# Editing an antibody Fv against the BclA C-terminal domain

The target is a BclA C-terminal domain-containing protein from the Bacillaceae. Its binding site is formed by strands and loops that present leucine side chains, a glycine-rich stretch of backbone and several polar groups.

Target sequence: MTLTNNINFNGPLGNCCPDNEPASSVTIHSMYASNTIGTAITVLLGGATNITLPSNQSLDGFIANGTNTIFTIPETGRYYLTYQINTTASLGIGAGSRLLRNGSTAIPGSIVRPIVSTATFNNDLITNFTAGNTVSLQLFSSILLTATLLSTAGSVGAALTIIRIE

Starting antibody Fv: VH: EVQLVESGAEVKKPGSSVKVSCKASGYTFRDSPIHWVRQAPGQGLEWMGGISLYIDDTYYAQKFQGRVTITADESTSTAYMELSSLRSEDTAVYYCARRGSNSHPGMDVWGQGTTVTVSS VL: QSALTQPASVSGSLGQSVTISCTGTSSDFEDLKMVSWYQQHPGKAPNLMIYETKRASGVSNRFSGSKSGNTASLTISGLQAEDEADYYCSSIPENHDIVFGGGTKLTVL

Structure prediction before any mutation:
Amino acid sequence: MTLTNNINFNGPLGNCCPDNEPASSVTIHSMYASNTIGTAITVLLGGATNITLPSNQSLDGFIANGTNTIFTIPETGRYYLTYQINTTASLGIGAGSRLLRNGSTAIPGSIVRPIVSTATFNNDLITNFTAGNTVSLQLFSSILLTATLLSTAGSVGAALTIIRIE
Amino acid sequence: EVQLVESGAEVKKPGSSVKVSCKASGYTFRDSPIHWVRQAPGQGLEWMGGISLYIDDTYYAQKFQGRVTITADESTSTAYMELSSLRSEDTAVYYCARRGSNSHPGMDVWGQGTTVTVSS
Amino acid sequence: QSALTQPASVSGSLGQSVTISCTGTSSDFEDLKMVSWYQQHPGKAPNLMIYETKRASGVSNRFSGSKSGNTASLTISGLQAEDEADYYCSSIPENHDIVFGGGTKLTVL
Repeated sequence: MTLTNNINFNGPLGNCCPDNEPASSVTIHSMYASNTIGTAITVLLGGATNITLPSNQSLDGFIANGTNTIFTIPETGRYYLTYQINTTASLGIGAGSRLLRNGSTAIPGSIVRPIVSTATFNNDLITNFTAGNTVSLQLFSSILLTATLLSTAGSVGAALTIIRIE
Repeated sequence: EVQLVESGAEVKKPGSSVKVSCKASGYTFRDSPIHWVRQAPGQGLEWMGGISLYIDDTYYAQKFQGRVTITADESTSTAYMELSSLRSEDTAVYYCARRGSNSHPGMDVWGQGTTVTVSS
Repeated sequence: QSALTQPASVSGSLGQSVTISCTGTSSDFEDLKMVSWYQQHPGKAPNLMIYETKRASGVSNRFSGSKSGNTASLTISGLQAEDEADYYCSSIPENHDIVFGGGTKLTVL
């Protein structure tokens, strides 16, 4: 039986494990990735574009693809997700934001479709993933859309946080 | 092989409606928008609108807003275009076409065309 | 009148080159975006030849596309009899419908 590192006693008992025996370690996986470089984004009508998140990454078992647009879930579990997108100018009606599962499916509860022009999109949700699932942050549009992410003085133009909670 | 197969020719009276189908095969139907383009006899191409199951949205050319309805059935990989209040000017060949991704834009696969004739 | 103007017809001899122009006619088309070119033979569906300035899959390297400001061009070199067809440009301006040009009939002499 292997004692896990998530039990630490500094009192008189030292490194004693209270109910021991187990076995299981608690594995907590989280990620953060952002864009502070001011990427320009184009979206064709009826389409979506994955946002690159190359900045300030902390991936803790998540795997980013080579363009930093697709993030792979390390373990099956229940996750908290939050994202934001901040653009230099307001985007017109028809623009929206979402999280995409496995390159094809919008995650229910992640979608934001404003009915007024806005430069800020954000949302949060809890959902389940299976190990090897992927997540991408997208702008999508029913019109031809061009957008530039904020970057002035290190501003966050986009960010994605994913935290395993079970 | 990627294909789009449209329904057969239609003869319609003024004031009625026509519904053209477009069955897709050889690719993942929801990943690419289907657009509709018509061509009157001896005339050029005219974009009517499209549907994207990829973003769950439908969009229409301003000229056809209110008369055209575009739908899709993912379970049968089939798109539909319905044009109502038909006039003789609506006599045309109606094409469905797959629109490519951001990196390969353009309508890269076309149906064979559906001839709709509107006459009294 | 279409927002994209093409010549009604062009002609060229076998083995020569021709260029078909596509020009924006309003301020919304001063910088053409998402330009594509289609070839259509009589009684057939259009066939994508060029998207942006790149050839579609299977298209001969005799076809090339270019764009500068409000004008896009399709150039066909080494003309062959099979190139005789109608040619259409298209563009997607921001906040606009997809627009086709009026079409150009190419005659090979």

Every complex described here is a model, and every outcome is a prediction drawn from such models, not a measurement. Numbering is sequential along each chain; antibody residues carry the label VH or VL, and unlabeled residues belong to the target.

At the start, VH Trp47, VH Tyr59, VL Ile92 and VL Ile98 gather around target Leu45. CDR-H2 covers Gly46 and Gly47 and reaches Arg113, while CDR-H3 meets Leu44 and CDR-L3 meets Leu144.

## Round 1: VH I55Q

VH Ile55, in CDR-H2, rests against target Gly46, Gly47, Phe140 and Ser141. Glutamine here is strongly disfavored by the calculation. The variant has no reliably modeled complex, but a polar amide is probably a poor partner for this phenylalanine-lined surface.

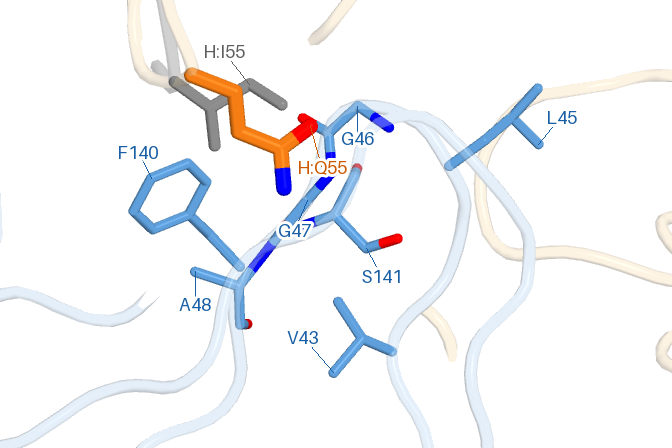
VH I55Q laid onto the parent's pose, with the old side chain gray, the new one orange, and target residues including Gly46, Gly47 and Phe140 blue. These views use one predicted model apiece and draw its polar contacts as dashes; the text goes by what most predictions agree on, which may be fewer bonds.

## Round 2: VH D57K

VH Asp57, also in CDR-H2, lies against target Arg113 and forms a salt bridge with it. The lysine variant is expected to be a much weaker binder. Its placement is uncertain, though repulsion between two positive side chains is a plausible cause.

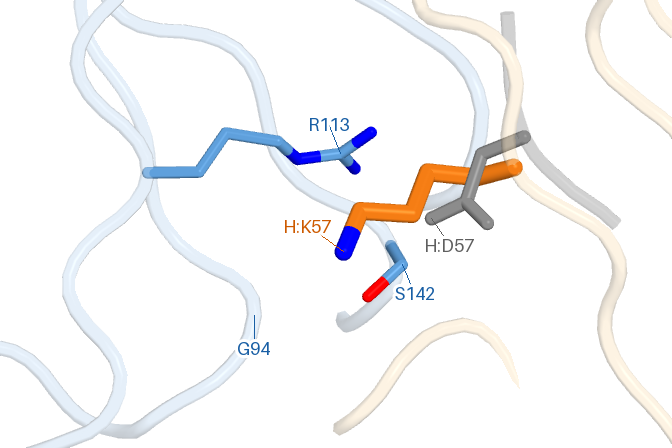
VH D57K laid onto the parent's pose, beside target Arg113 and Ser142.

## Round 3: VH Y59S

The ring of VH Tyr59 covers target Leu45 and Gly46. Shrinking it to serine is computed to be highly unfavorable, and no dependable binding arrangement emerges. Serine keeps a hydroxyl but presumably cannot replace the broad surface that the ring offers Leu45.

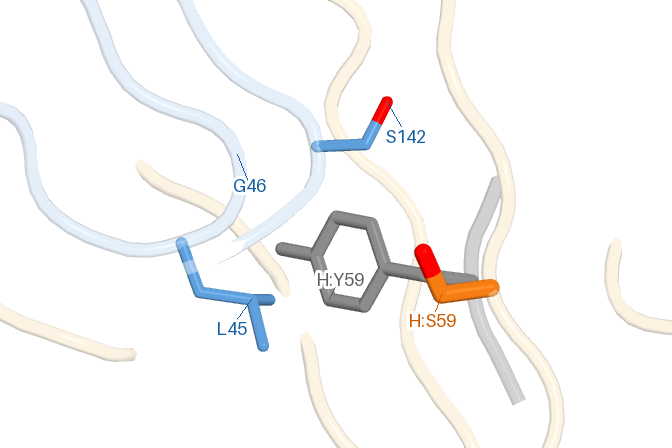
VH Y59S with target Leu45, Gly46 and Ser142.

## Round 4: VH N102H

In CDR-H3, VH Asn102 touches target Leu44 and hydrogen-bonds to Thr49 and the backbones of Thr42 and Leu44. Histidine is favored by the calculation, and the edit enters the parent sequence.

VH His102 takes different partners, lying against Gly47 and Ala48 and hydrogen-bonding to the Ala48 backbone. Elsewhere, VH Pro33 loses its packing against Gly46, as does VH Asp57 against Arg113. The flat imidazole may suit a stretch where small side chains leave the backbone accessible.

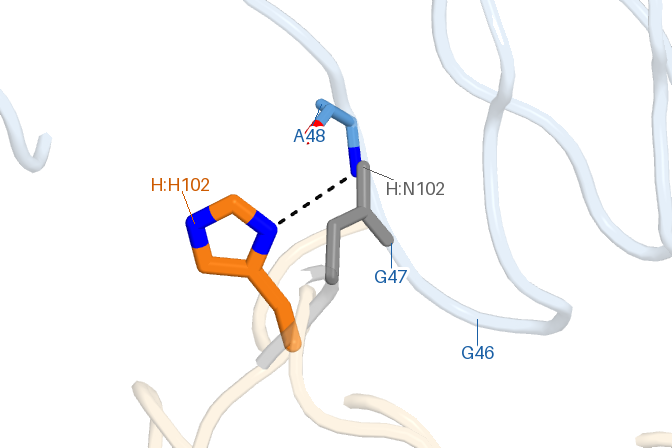
VH N102H with target Gly46, Gly47 and Ala48, the old binder laid onto the new pose.

## Round 5: VH R99K

VH Arg99, in CDR-H3, hydrogen-bonds to the backbone of target Leu45. Lysine preserves the charge, yet is strongly disfavored by the calculation and yields no trustworthy pose. The reach and hydrogen-bonding geometry of the guanidinium group probably matter more than charge alone.

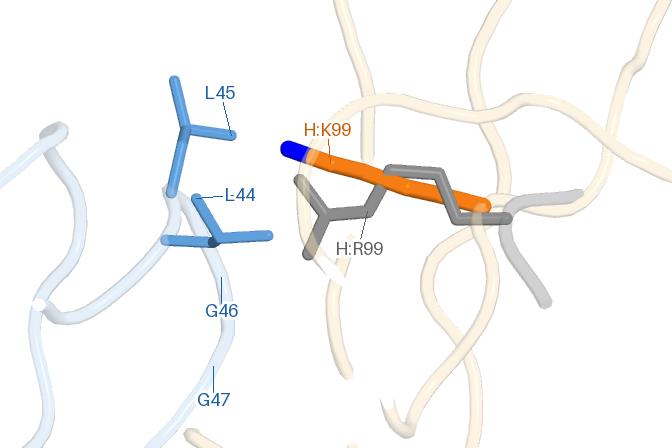
VH R99K laid onto the parent's pose, near target Leu44, Leu45 and Gly46.

## Round 6: VL H96N

VL His96, in CDR-L3, has no persistent contact with the target. The asparagine variant is expected to be a stronger binder and becomes the parent sequence.

VL Asn96 makes no lasting contact either, but its neighbor VL Asn95 gains a backbone-to-backbone hydrogen bond with Leu144. VH Ile55 also picks up contact with Ser141, and VH Tyr59 with Ser142. The benefit appears indirect, perhaps arising from how the loop settles.

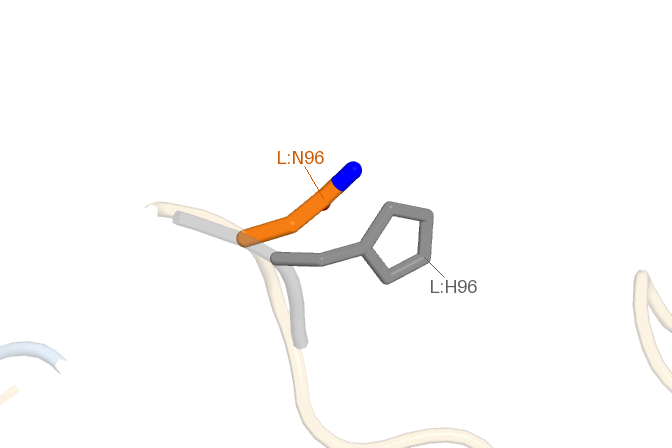
VL H96N, with no target residue near enough to be drawn.

## Round 7: VL E94M

VL Glu94 touches target Leu144 and hydrogen-bonds to Thr146. Methionine is computed to be unfavorable. It still meets Leu144, but the Thr146 bond disappears, along with the backbone bond from VL Asn95 to Leu144. A more hydrophobic side chain apparently does not repay these polar losses.

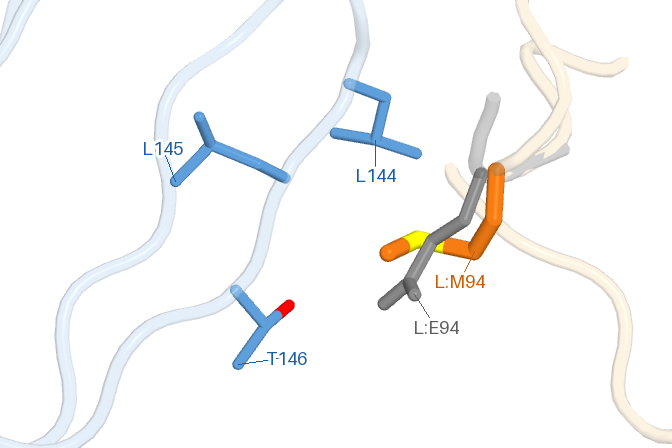
VL E94M with target Leu144, Leu145 and Thr146.

## Round 8: VH I55V

VH Ile55 now contacts target Gly46, Gly47, Phe140 and Ser141, and its backbone hydrogen-bonds to Arg113. With valine, the Fv is expected to be a weaker binder. The shorter side chain loses Ser141 and keeps the rest. The penalty is milder than for glutamine, suggesting that this position needs nonpolar character first and isoleucine's extra length second.

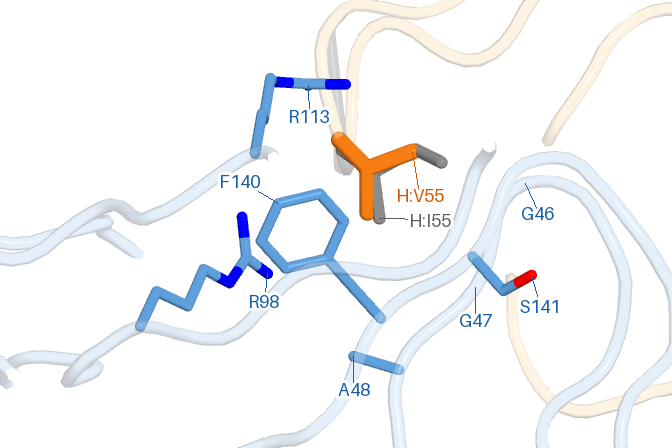
VH I55V with target Gly46, Gly47, Arg113, Phe140 and Ser141.

## Round 9: VH H102N

This edit restores asparagine where VH His102 lies against target Gly47 and Ala48 and bonds to the Ala48 backbone. The reversal is disfavored by the calculation.

Asparagine retains the hydrogen bond but not the packing, while VH Asp57 gains a hydrogen bond to Ser142. Together with round 4, this points to the ring's surface as histidine's likely advantage.

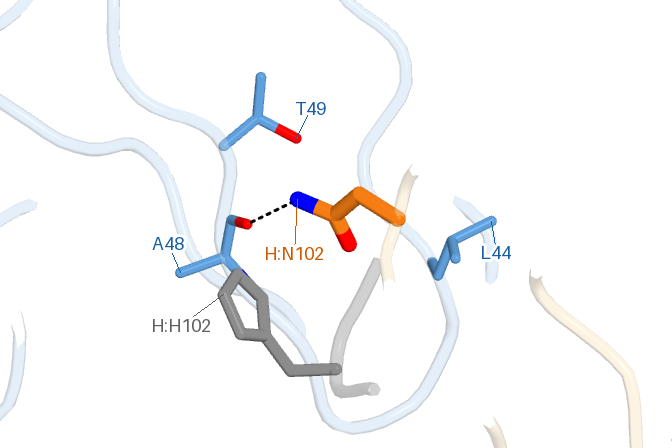
VH H102N with target Leu44, Ala48 and Thr49, the old binder laid onto the new pose.

## Round 10: VH Y54M

VH Tyr54, in CDR-H2, touches target Ala48 and hydrogen-bonds to Gln138, while its backbone bonds to Arg98. Methionine is computed to be very unfavorable.

It contacts Gly47 and Ala48 and keeps the backbone bond, but the Gln138 bond is gone. VH Ile55 also loses its links to Arg113 and Ser141, although VH Asp57 gains contacts with Arg113 and Ser142. Tyrosine may both anchor the loop to Gln138 and position its neighbor.

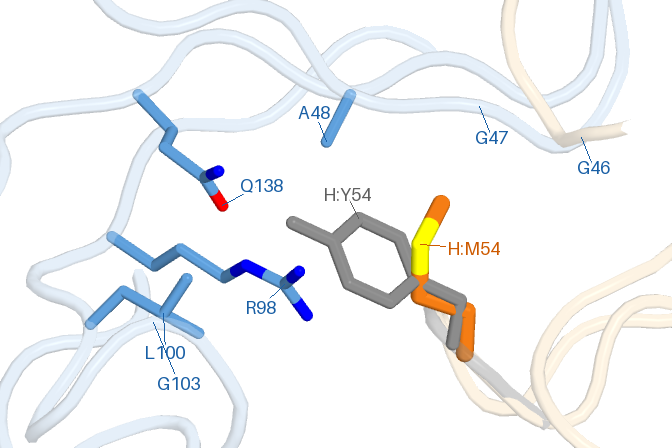
VH Y54M with target Gly47, Ala48, Arg98 and Gln138.

## Round 11: VH P33Q

In the current parent sequence, VH Pro33 of CDR-H1 again touches target Gly46. The glutamine variant is expected to be a far weaker binder.

Glutamine keeps that contact and hydrogen-bonds to the backbones of Leu45 and Gly46, and VH Asp57 and VH Tyr59 gain hydrogen bonds too. However, VH His102 loses its bond to Ala48, VH Ile55 leaves Ser141, and VL Ile92 leaves Leu144. Replacing the compact, rigid proline probably disturbs the wider fit by more than the new bonds are worth.

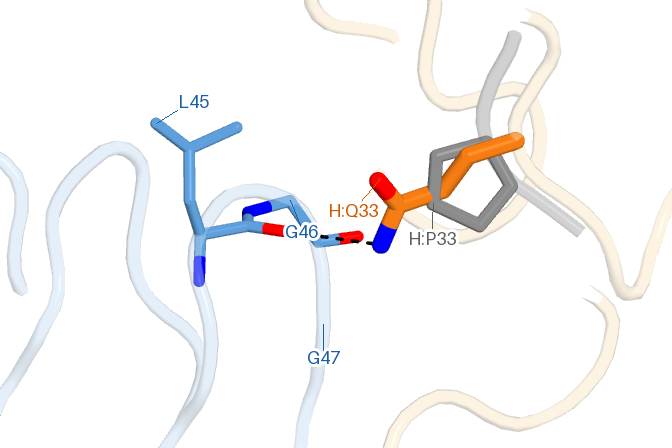
VH P33Q with target Leu45, Gly46 and Gly47.

## Round 12: VH D57F

VH Asp57 still holds its salt bridge to target Arg113. Phenylalanine is heavily disfavored by the calculation. The ring settles against Ser142 and the salt bridge vanishes, as do the VH Tyr59 contact with Ser142 and the VL Asn95 bond to Leu144. Since both neutral and positive replacements fare badly, the negative charge is probably what counts.

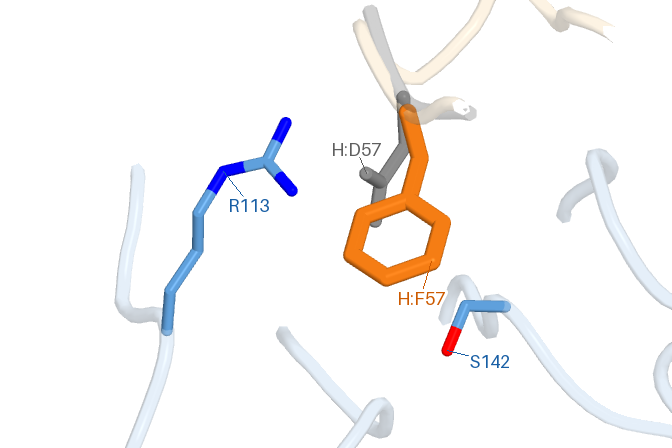
VH D57F with target Arg113 and Ser142.

## Round 13: VL P93W

VL Pro93, in CDR-L3, only grazes target Leu144. Tryptophan is computed to be roughly neutral, and the parent sequence keeps proline.

The large ring finds no stable target contact. VH Ile55 and VH Asp57 gain contact with Ser142, and VL Met34 with Leu45, while the CDR-L3 hydrogen bonds to Thr146 and Leu144 are lost. These shifts may simply cancel.

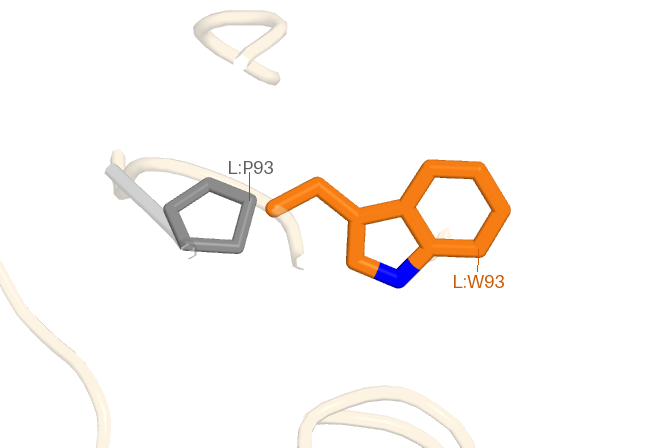
VL P93W, with no target residue close enough to appear.

## Round 14: VL I92L

VL Ile92 touches both target Leu45 and Leu144. Its isomer, leucine, is computed to be highly unfavorable. Both contacts survive, and the only loss is the backbone bond between VL Asn95 and Leu144. That bond also disappears in round 13 without a net penalty, so the contacts do not explain an effect this large.

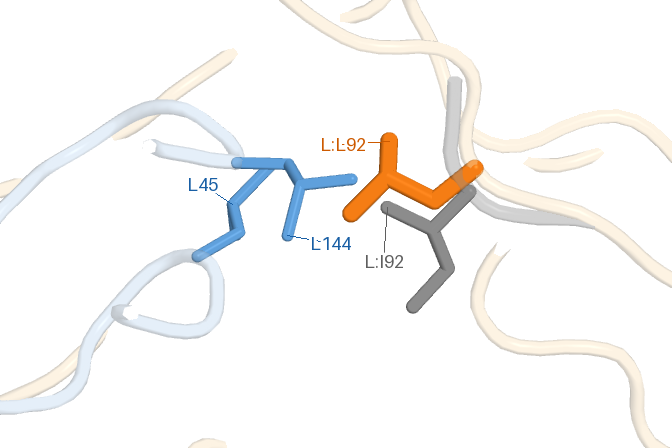
VL I92L with target Leu45 and Leu144.

## Round 15: VL M34Y

VL Met34, in CDR-L1, lies against target Leu44 and Leu144. Tyrosine is favored by the calculation and is carried forward. It keeps both leucine contacts and extends to Thr42, so the broad, rigid ring probably covers this patch more fully than methionine does.

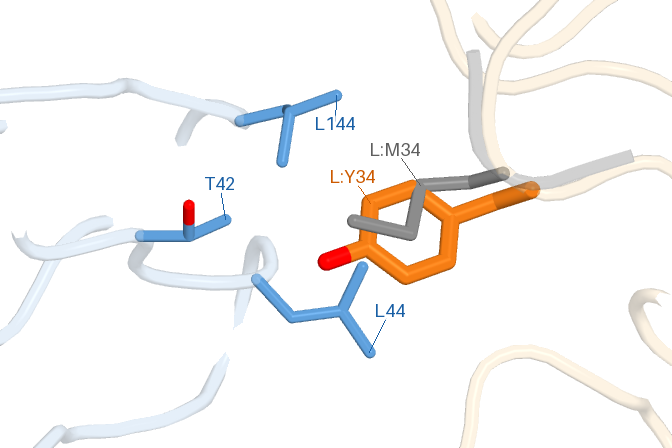
VL M34Y with target Thr42, Leu44 and Leu144.

## The resulting design

The best design combines VH N102H, VL H96N and VL M34Y, and is expected to be a much stronger binder than the starting Fv. Its interface is modeled with confidence.

Final sequence: VH: EVQLVESGAEVKKPGSSVKVSCKASGYTFRDSPIHWVRQAPGQGLEWMGGISLYIDDTYYAQKFQGRVTITADESTSTAYMELSSLRSEDTAVYYCARRGSHSHPGMDVWGQGTTVTVSS VL: QSALTQPASVSGSLGQSVTISCTGTSSDFEDLKYVSWYQQHPGKAPNLMIYETKRASGVSNRFSGSKSGNTASLTISGLQAEDEADYYCSSIPENNDIVFGGGTKLTVL

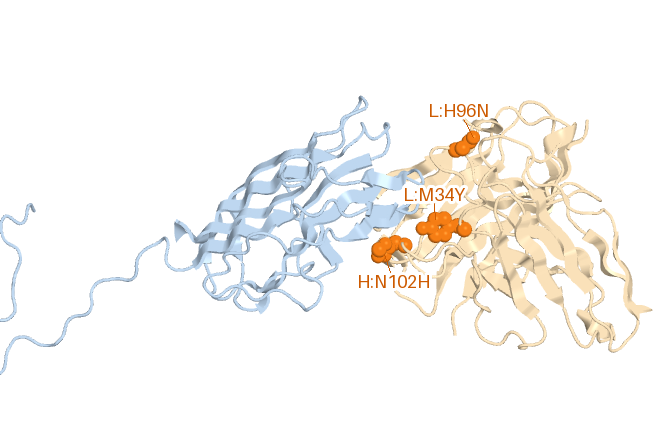
The whole final complex, with the target pale blue, the binder pale orange and the side chains that differ from the start as orange spheres.

## What this target wants from a binder

The predictions favor nonpolar cover for the target's leucines. VH Tyr59 and VL Ile92 surround Leu45 together with VH Trp47 and VL Ile98, although the latter pair is untested, and VL Tyr34 spans Leu44 and Leu144. Along Gly46 to Ala48, the preferred shapes are a compact proline at VH 33, a full-length isoleucine at VH 55 and a histidine ring at VH 102.

Around this core, the models favor specific polar partners: VH Asp57 for Arg113, VH Tyr54 for Gln138, VH Arg99 for the Leu45 backbone and VL Glu94 for Thr146. Asparagine at VL 96 appears to help without directly engaging the target.

The edits to avoid, by these predictions, are those that remove the negative charge at VH 57, trade nonpolar packing for polar side chains, or add hydrogen bonds at the expense of the surrounding fit. Even conservative exchanges, such as lysine at VH 99 or leucine at VL 92, carry a large computed cost.